# Refining a nanobody against an anti-sigma factor antagonist

The target is an anti-sigma factor antagonist from a Poribacteria bacterium: MQVNVRHKGNITILDIEGKVIGADALALKSIIDQQIEAANNEAEQEEKLNLILNMERVQMMDSSGLGVLVASYTTIRRNDGRVVLLNLGGNIRSLIVMAKLMTIFDCYNTEAEAIGHFL

The starting binder is a 117-residue nanobody: QLQLVESGGGLVQAGGSMRLSCAASGSSDIFPMGWHRQAPGKQRELVAAIIFGYTEYDDSVKGRFTISRDNTKNTVYLQMNSLKVEDTAVYYCARIDFTRGYEKYYWGQGTQVTVSS

Backbone model:
């Protein structure tokens, strides 16, 4: 699994590539936690993590991966941040629907739309 | 309708082991669940959570406590090993309902765990 971190203004974008399963799911959680900590340490104002998870190149996700998404959402919201999903593939979208997580996550089909969530 | 029934608490000597159980009724869906504890004079704090295949632990219990789930019984367990006096608390089973908001907690009645030296 590979994760590329991008920034556009106050928005952090994680480009996730590969299989989010087992230990790689835990690695993804660690990367997200680092973004949360970075945002908290910039406590000049109401600085909040604005996170986009780009799922375009996610090939597979297991129950650990789904758990990491939910755990990350909870932690981000507890820290007054927001997270959205971008470019869900049909496989991954079906997993999220079956896990009843579509009521939690806002999902977008373009990066511009996902960025627009935070404006 | 949702009921959480905790069992397994009691008195145990330091270094001992104990297993807590939490049976959930009123829904067959798999939901995030966890254990919290409240020691005298302290706020209720998370001990362990299980969210699908992901587990999370408070640093003070890592390596000593194990959360697990039996989906066929809709039951969550907390195996507590190498117990310390500071583990003395009321332990609460919790469920988080994300379909109506991530902030909706359903609590059990609590079970007392007392660790003697």
């Amino acid at each position: 699994m590979q994760v590329n971190v991008r920034h556009k203004g106050n928005i952090t974008i994680l480009d996730i590539e590969g299989k989010v399963i087992g230990a790689d799911a835990l690695a993804l959680k660690s990367i997200i936690d680092q973004q949360i900590e970075a945002a908290n340490n910039e406590a000049e104002q109401e600085e909040k993590l604005n996170l986009i998870l780009n799922m375009e190149r996610v090939q597979m996700m297991d129950s650990s991966g789904l758990g990491v998404l939910v755990a990350s959402y909870t932690t981000i919201r507890r820290n007054d941040g927001r997270v959205v999903l971008l470019n869900l593939g049909g496989n991954i979208r079906s997993l999220i629907v079956m896990a009843k997580l579509m009521t939690i996550f806002d999902c977008y089909n373009t990066e511009a739309e996902a960025i627009g969530h935070f404006l | 309708q949702l009921q959480l029934v905790e069992s397994g608490g009691g008195l145990v000597q330091a270094g001992g082991s104990m297993r807590l159980s939490c049976a959930a009724s009123g829904s067959s869906d798999i939901f995030p669940m966890g254990w919290h504890r409240q020691a005298p004079g302290k706020q209720r704090e998370l001990v362990a959570a299980i969210i699908f295949g992901y587990t999370e632990y408070d640093d003070s219990v890592k390596g000593r406590f194990t959360i697990s789930r039996d989906n066929t019984k809709n039951t969550v367990y907390l195996q507590m090993n190498s117990l310390k006096v500071e583990d003395t608390a009321v332990y609460y089973c919790a469920r988080i309902d994300f379909t109506r908001g991530y902030e909706k907690y359903y609590w059990g009645q609590g079970t007392q765990v007392t660790v003697s030296s």

The site is largely helical. Target L66, G67, V68, V70, A71, L101 and I104 form a nonpolar surface, accompanied by polar S63, S64, Y73 and T74 and charged K29, R77, R78 and D106. Numbering is sequential along each chain and follows no antibody scheme.

Every structure here is computed, and each effect comes from comparing predicted interfaces rather than from measurement. Each mutant is made from, and compared with, the current lead, which is initially the starting binder.

## Mutant 1

In the binder's CDR2, I51 rests on target G67, V70 and A71, while E56 grazes target A71. What do I51R and E56Q do to predicted affinity?

Result: They lower it sharply, and no reliable pose emerges. A long, charged arginine probably suits this nonpolar patch poorly, although E56Q may contribute.

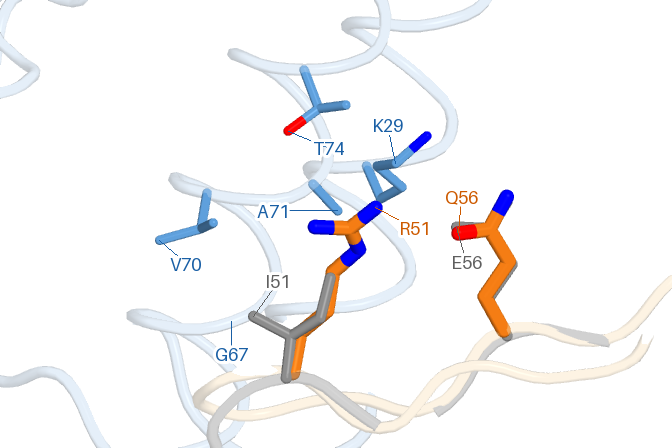
I51R and E56Q laid onto the lead's pose near target K29, G67, V70, A71 and T74, with old side chains gray, new ones orange and target residues blue. Only one of the repeated predictions is pictured each time, with dashes for its possible hydrogen bonds; only those that persist from model to model count as bonds in the text.

## Mutant 2

Binder I51 contacts target G67, V70 and A71, and Y102 in CDR3 brushes target R77. How does predicted affinity change with I51V and Y102N?

Result: It holds steady. The shorter V51 loses A71, and N102 still brushes R77. Binder F52 gains target V70 and binder E103 forms a salt bridge with R77, perhaps compensating.

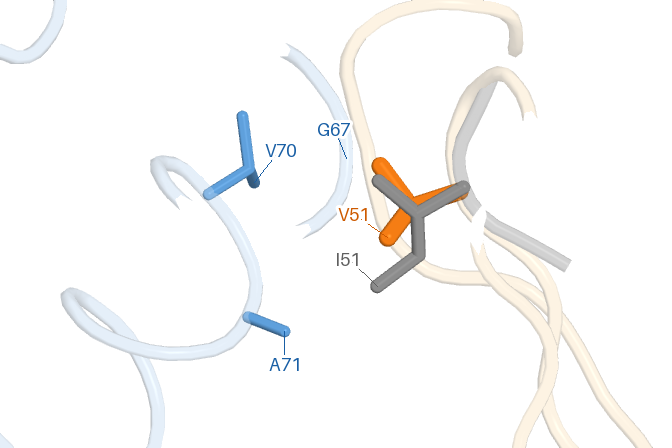
I51V beside target G67, V70 and A71.

## Mutant 3

Binder D29 in CDR1 has no steady contact, I51 covers target G67, V70 and A71, and F52 in CDR2 nestles against target S63, L66, G67, A99 and L101. Is predicted binding preserved, improved or reduced after D29E, I51F and F52I?

Result: Greatly reduced, with no dependable pose. Added bulk at 51 and a branched side chain at 52 may spoil the fit, but their effects cannot be separated.

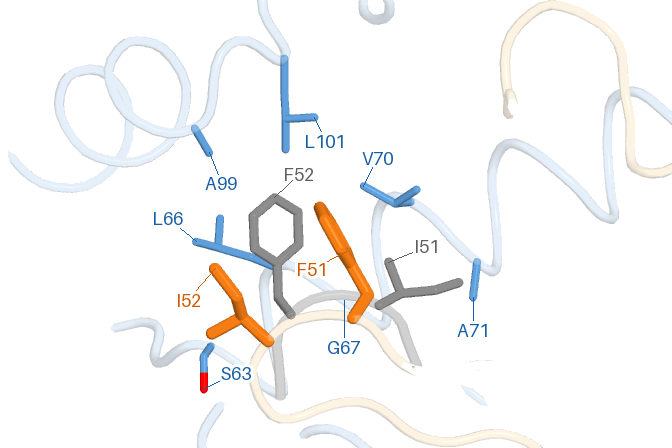
F52I and I51F overlaid on the lead's pose, near target L66, G67, V70 and L101.

## Mutant 4

Binder I51 and F52 share target G67, F52 also reaches target A99 and L101, and binder E56 skims target A71. Is the combination I51V, F52Y and E56A predicted to help, hurt or be neutral?

Result: It hurts badly, leaving the binder's placement uncertain. Since valine is tolerated in mutant 2, suspicion falls on burying tyrosine's hydroxyl among nonpolar residues, or on E56A.

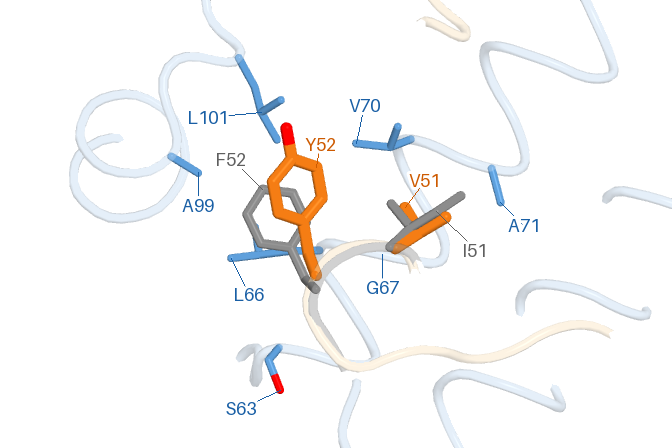
F52Y and I51V overlaid on the lead's pose, near target G67, V70, A99 and L101.

## Mutant 5

Binder F52 lies against target S63, L66, G67, A99 and L101, and binder Y102 grazes target R77. Would discarding the mutant with F52S and Y102D mean missing a better predicted binder?

Result: No, predicted binding declines, and no clear pose is found. Small, polar serine probably cannot replace the ring's packing, though Y102D may share the blame.

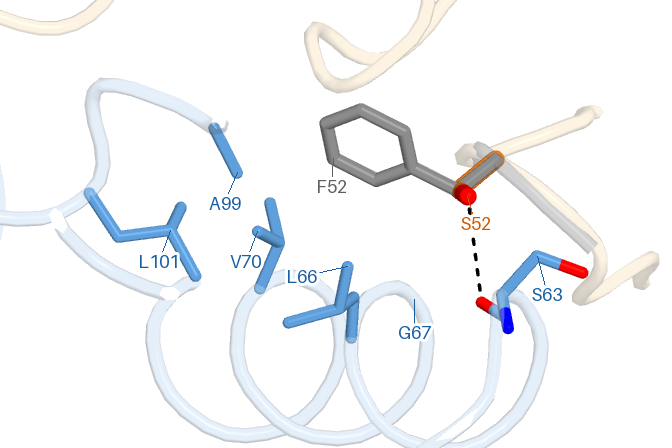
F52S with target S63, L66, G67, A99 and L101.

## Mutant 6

Y54 in the binder's CDR2 touches target L26, K29, G67, V68 and A71, while binder Y102 just reaches target R77. With Y54F and Y102Q, is modelled binding stronger or weaker?

Result: Weaker, without a trustworthy pose. Position 102 accepts a similar amide in mutant 2, which suggests, without proving, that the hydroxyl of Y54 matters.

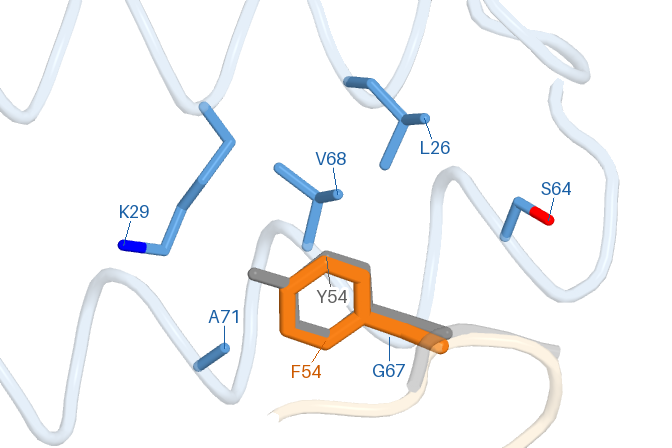
Y54F with target L26, K29, G67, V68 and A71.

## Mutant 7

Binder I51 sits on target G67, V70 and A71. What does I51V alone do to predicted affinity?

Result: Nothing meaningful. V51 gives up A71, while binder I30 gains target L101 and binder F52 gains target V70. Isoleucine's extra carbon appears dispensable.

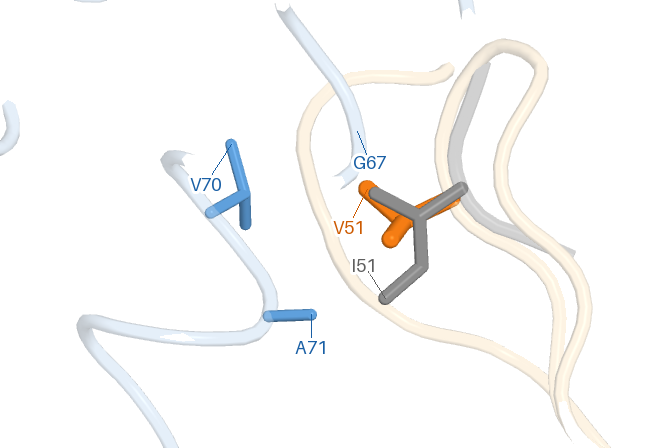
I51V against target G67, V70 and A71.

## Mutant 8

Binder F52 spans target S63, L66, G67, A99 and L101, and binder Y102 lightly touches target R77. How does predicted affinity respond to F52L and Y102G?

Result: It stays about level. L52 keeps S63, L66 and G67, and G102 remains marginally in touch with R77. Binder I30 picks up target L101, and binder F98 picks up target T74. Leucine apparently supplies enough nonpolar surface without a ring.

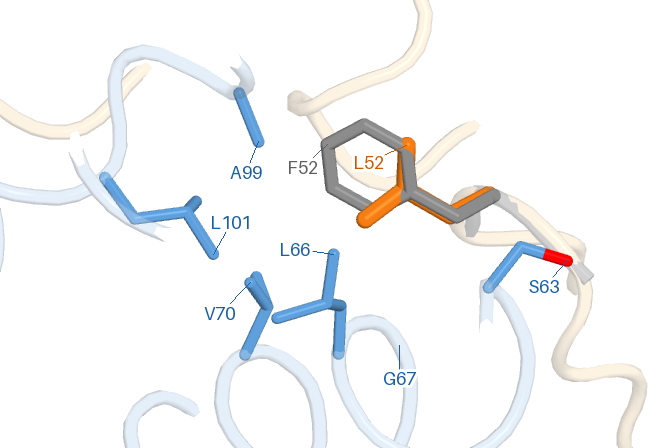
F52L with target S63, L66, G67, A99 and L101.

## Mutant 9

Binder I51 meets target G67, V70 and A71, while Y102 and Y105 in CDR3 graze target R77 and R78 respectively. Do I51V, Y102G and Y105E preserve, improve or reduce predicted binding?

Result: They reduce it. V51 retains G67 and V70, G102 skims target T74 and R78, and E105 finds no steady partner. Binder K104 now lies near R78, where the like charges may repel. Y105E is the likeliest cause, because the other replacements are tolerated earlier.

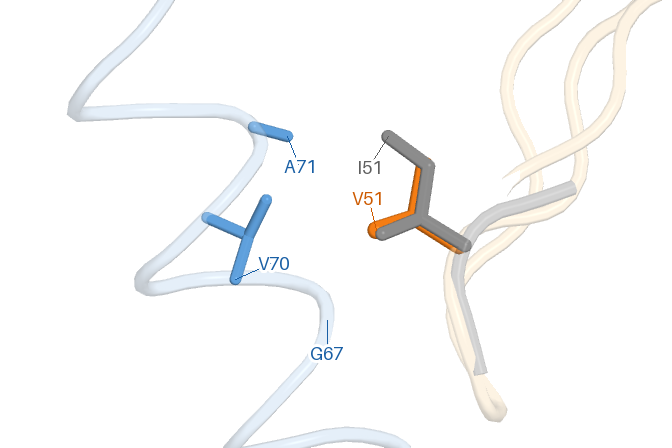
I51V near target G67, V70 and A71.

## Mutant 10

Binder Y54 lies across target L26, K29, G67, V68 and A71. For predicted binding, is Y54D helpful, harmful or neutral?

Result: Very harmful, and the binder has no convincing placement. This single replacement isolates position 54: a short, charged aspartate probably cannot cover the mostly nonpolar surface under the ring.

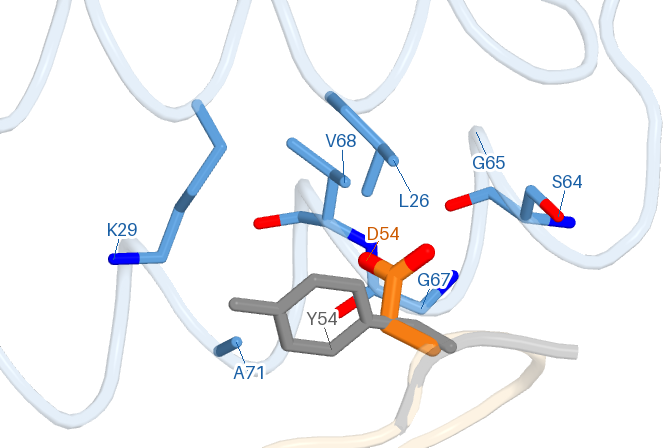
Y54D overlaid on the lead's pose, near target L26, K29, V68 and A71.

## Mutant 11

In the binder's CDR3, I96 has no steady contact and Y105 only brushes target R78. Would setting aside I96T with Y105D mean missing a better predicted binder?

Result: Yes, predicted binding improves, and this mutant becomes the current lead. T96 hydrogen-bonds to R78, D105 forms a salt bridge with it, and binder F98 gains target T74. Both replacements plausibly help by giving the arginine polar partners. Glutamate at 105 makes no such bridge in mutant 9, so geometry or neighbouring residues seem to matter alongside charge.

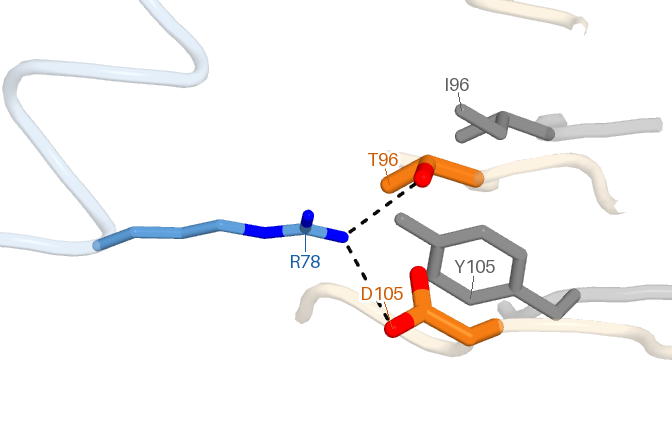
Y105D and I96T with target R78.

## Mutant 12

Binder D29 in CDR1 makes no lasting contact with the target. Is the D29L mutant's predicted binding stronger or weaker?

Result: Stronger, so D29L joins the current lead. L29 has no steady contact either, but its neighbour I30 gains target L101. The contacts do not fully explain the improvement; removing the charge may let the loop settle differently.

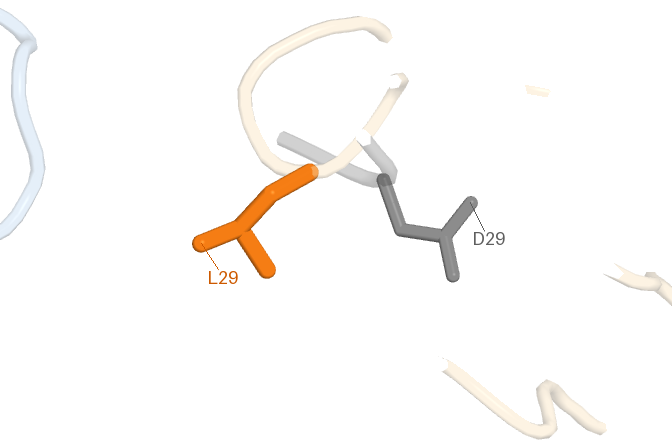
D29L, with no target residue close enough to draw.

## Mutant 13

P32 in the binder's CDR1 rests on target V70, and the backbone of G53 in CDR2 hydrogen-bonds to target S63 and S64. What do P32F and G53L do to predicted affinity?

Result: They lower it greatly, and the pose becomes unreliable. Leucine may prevent the close backbone approach that glycine allows, and phenylalanine may be too large at 32.

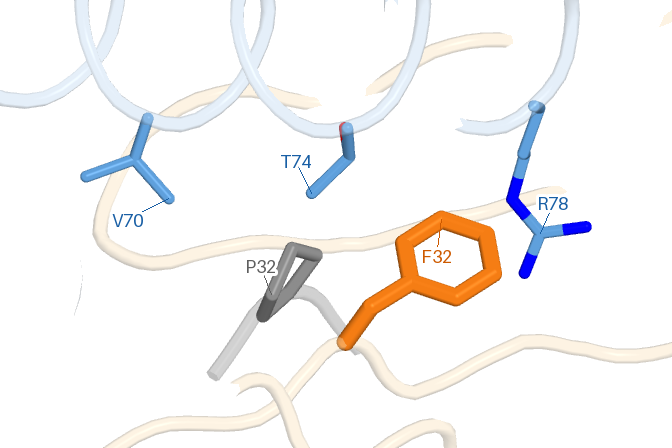
P32F with target V70, T74 and R78.

## Mutant 14

Binder P32 touches target V70, and binder I51 now touches target G67 and V70. R100 in CDR3 hydrogen-bonds to the target backbone at M102, T103 and F105 and forms a salt bridge with target D106. How does predicted affinity change with P32I, I51V and R100K?

Result: It rises, and all three enter the current lead. I32 adds target T74, V51 keeps both contacts, and binder I30 gains V70. Binder K100 retains the T103 backbone bond and the D106 bridge and packs against target T103 and I104. The bonds to M102 and F105 disappear, as does binder T96's bond to target R78. Broader packing may outweigh these losses, though no single replacement can be credited.

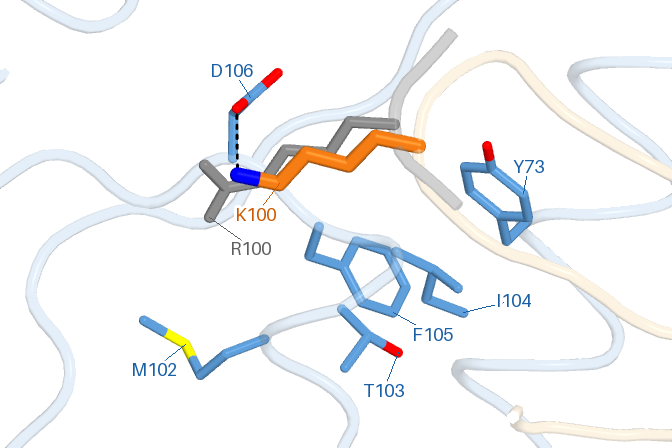
R100K with target M102, T103, I104, F105 and D106.

## Mutant 15

Binder I32 contacts target V70 and T74, and binder V51 contacts target G67 and V70. Is modelled binding preserved, improved or reduced following I32Y and V51W?

Result: Greatly reduced. Y32 has no steady contact, and binder I30 loses target V70 and K100. This happens even though W51 adds target A71, binder E56 bridges to target K29, and binder F98 reaches target I104. The large rings probably push CDR1 out of position.

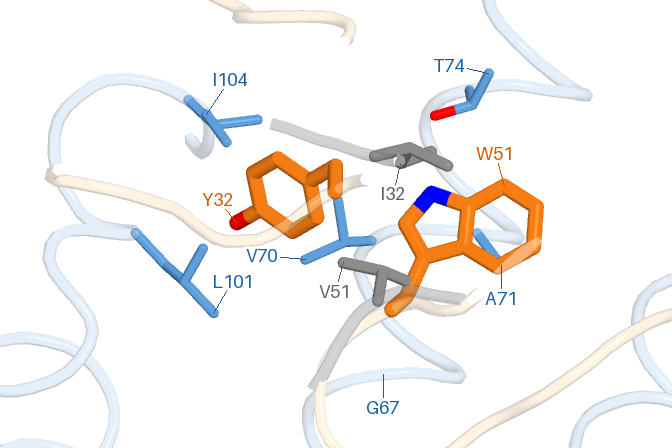
V51W and I32Y with target G67, V70, A71 and T74.

## Mutant 16

I30 in the binder's CDR1 touches target V70, K100 and L101, while F98 in CDR3 rests on target T74. Are I30V and F98I together expected to help, hurt or be neutral?

Result: They help, and both pass into the current lead. V30 adds target I104, and I98 contacts target Y73, T74 and I104. New backbone hydrogen bonds link binder S28 to target K100 and binder G101 to target Y73. The smaller branched side chains may together let both loops sit closer.

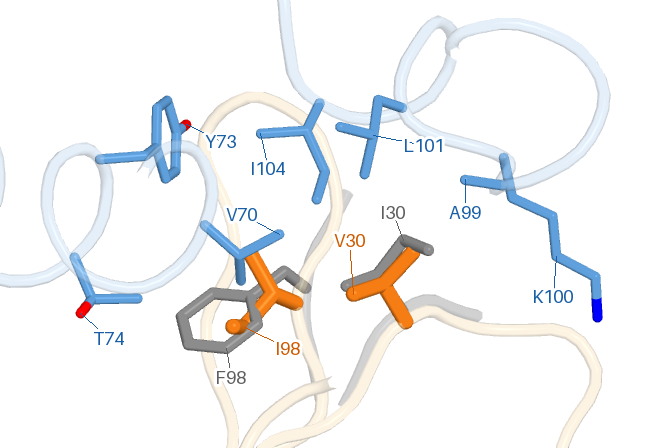
I30V and F98I with target V70, Y73, T74, K100, L101 and I104.

## Mutant 17

E103 in the binder's CDR3 leans on target T74 and forms a salt bridge with target R78. Would leaving out E103D mean missing a better predicted binder?

Result: No, predicted binding is about the same, and the current lead keeps E103. D103 loses T74 but holds the bridge, suggesting that charge matters more than length here.

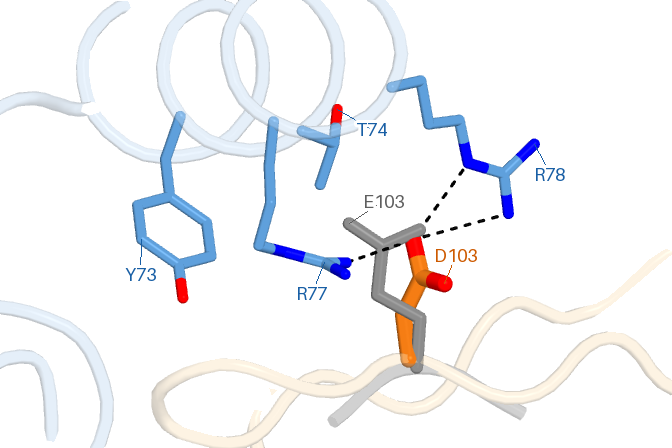
E103D with target Y73, T74, R77 and R78.

## Mutant 18

Binder V30 fits against target V70, K100, L101 and I104, and binder G53 bonds through its backbone to target S63 and S64. Do V30W and G53N make predicted binding stronger or weaker?

Result: Far weaker. W30 has no stable contact, N53 touches S63 without either hydrogen bond, and binder S28 loses its bond to target K100. Both positions probably lack room for the larger side chains, though either could dominate.

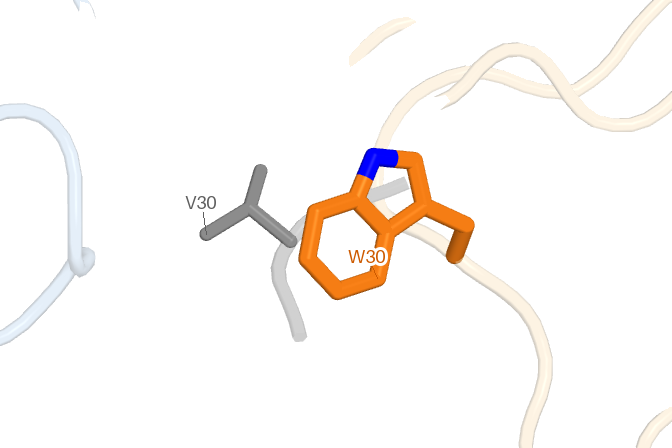
V30W, with the old binder laid onto the new pose and no target residue near enough to draw.

## Mutant 19

Binder F52 contacts target S63, L66, G67, V70, A99 and L101. Binder K100 bonds to the backbone of target T103, touches I104 and pairs with D106. What do F52A and K100V do to predicted affinity?

Result: They lower it steeply. A52 merely grazes S63 and G67, and V100 keeps only I104. Binder S28 loses target K100, and binder I32 loses target V70. Removing nonpolar bulk and a salt bridge together probably loosens two anchors.

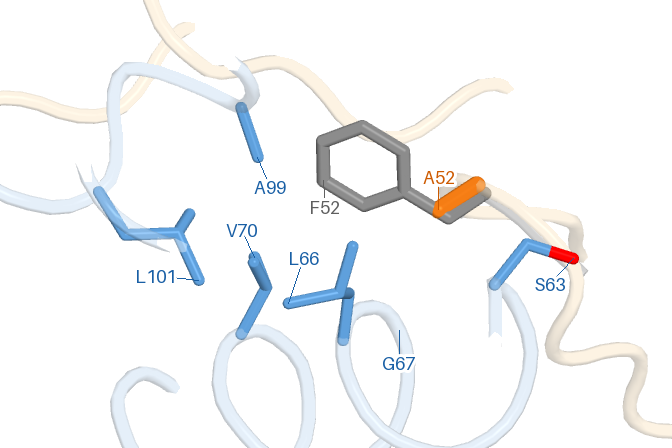
F52A with target S63, L66, G67, V70, A99 and L101.

## The final design

The best design is mutant 16, which carries D29L, I30V, P32I, I51V, I96T, F98I, R100K and Y105D. It is predicted to bind far better than the starting nanobody, and its interface is modelled with confidence.

Its sequence is: QLQLVESGGGLVQAGGSMRLSCAASGSSLVFIMGWHRQAPGKQRELVAAIVFGYTEYDDSVKGRFTISRDNTKNTVYLQMNSLKVEDTAVYYCARTDITKGYEKDYWGQGTQVTVSS

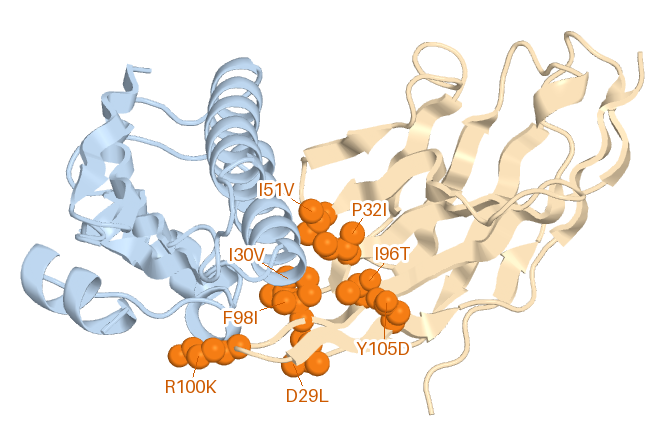
The final complex, with the target pale blue, the binder pale orange and side chains that differ from the start as orange spheres.

## What this target wants

The predictions favor a CDR2 that lies close against the target helix from S63 to A71. That means valine or isoleucine at binder position 51, phenylalanine or leucine at 52, glycine at 53 and tyrosine at 54. Around target V70, T74 and I104, they favor compact, branched nonpolar side chains, as in binder V30, I32 and I98. Leucine is preferred to aspartate at binder position 29, apparently indirectly.

They also favor complementary charges: lysine or arginine at binder position 100 for target D106, and an acid at binder position 103 for target R78. Binder T96 and D105 help as a pair, although neither is among the final design's main contacts.

The clearest replacement to avoid is Y54D. Bulky residues at binder positions 30, 32 and 51, larger residues in place of G53, and very small ones at 52 also accompany weaker predicted binding, though always alongside other replacements.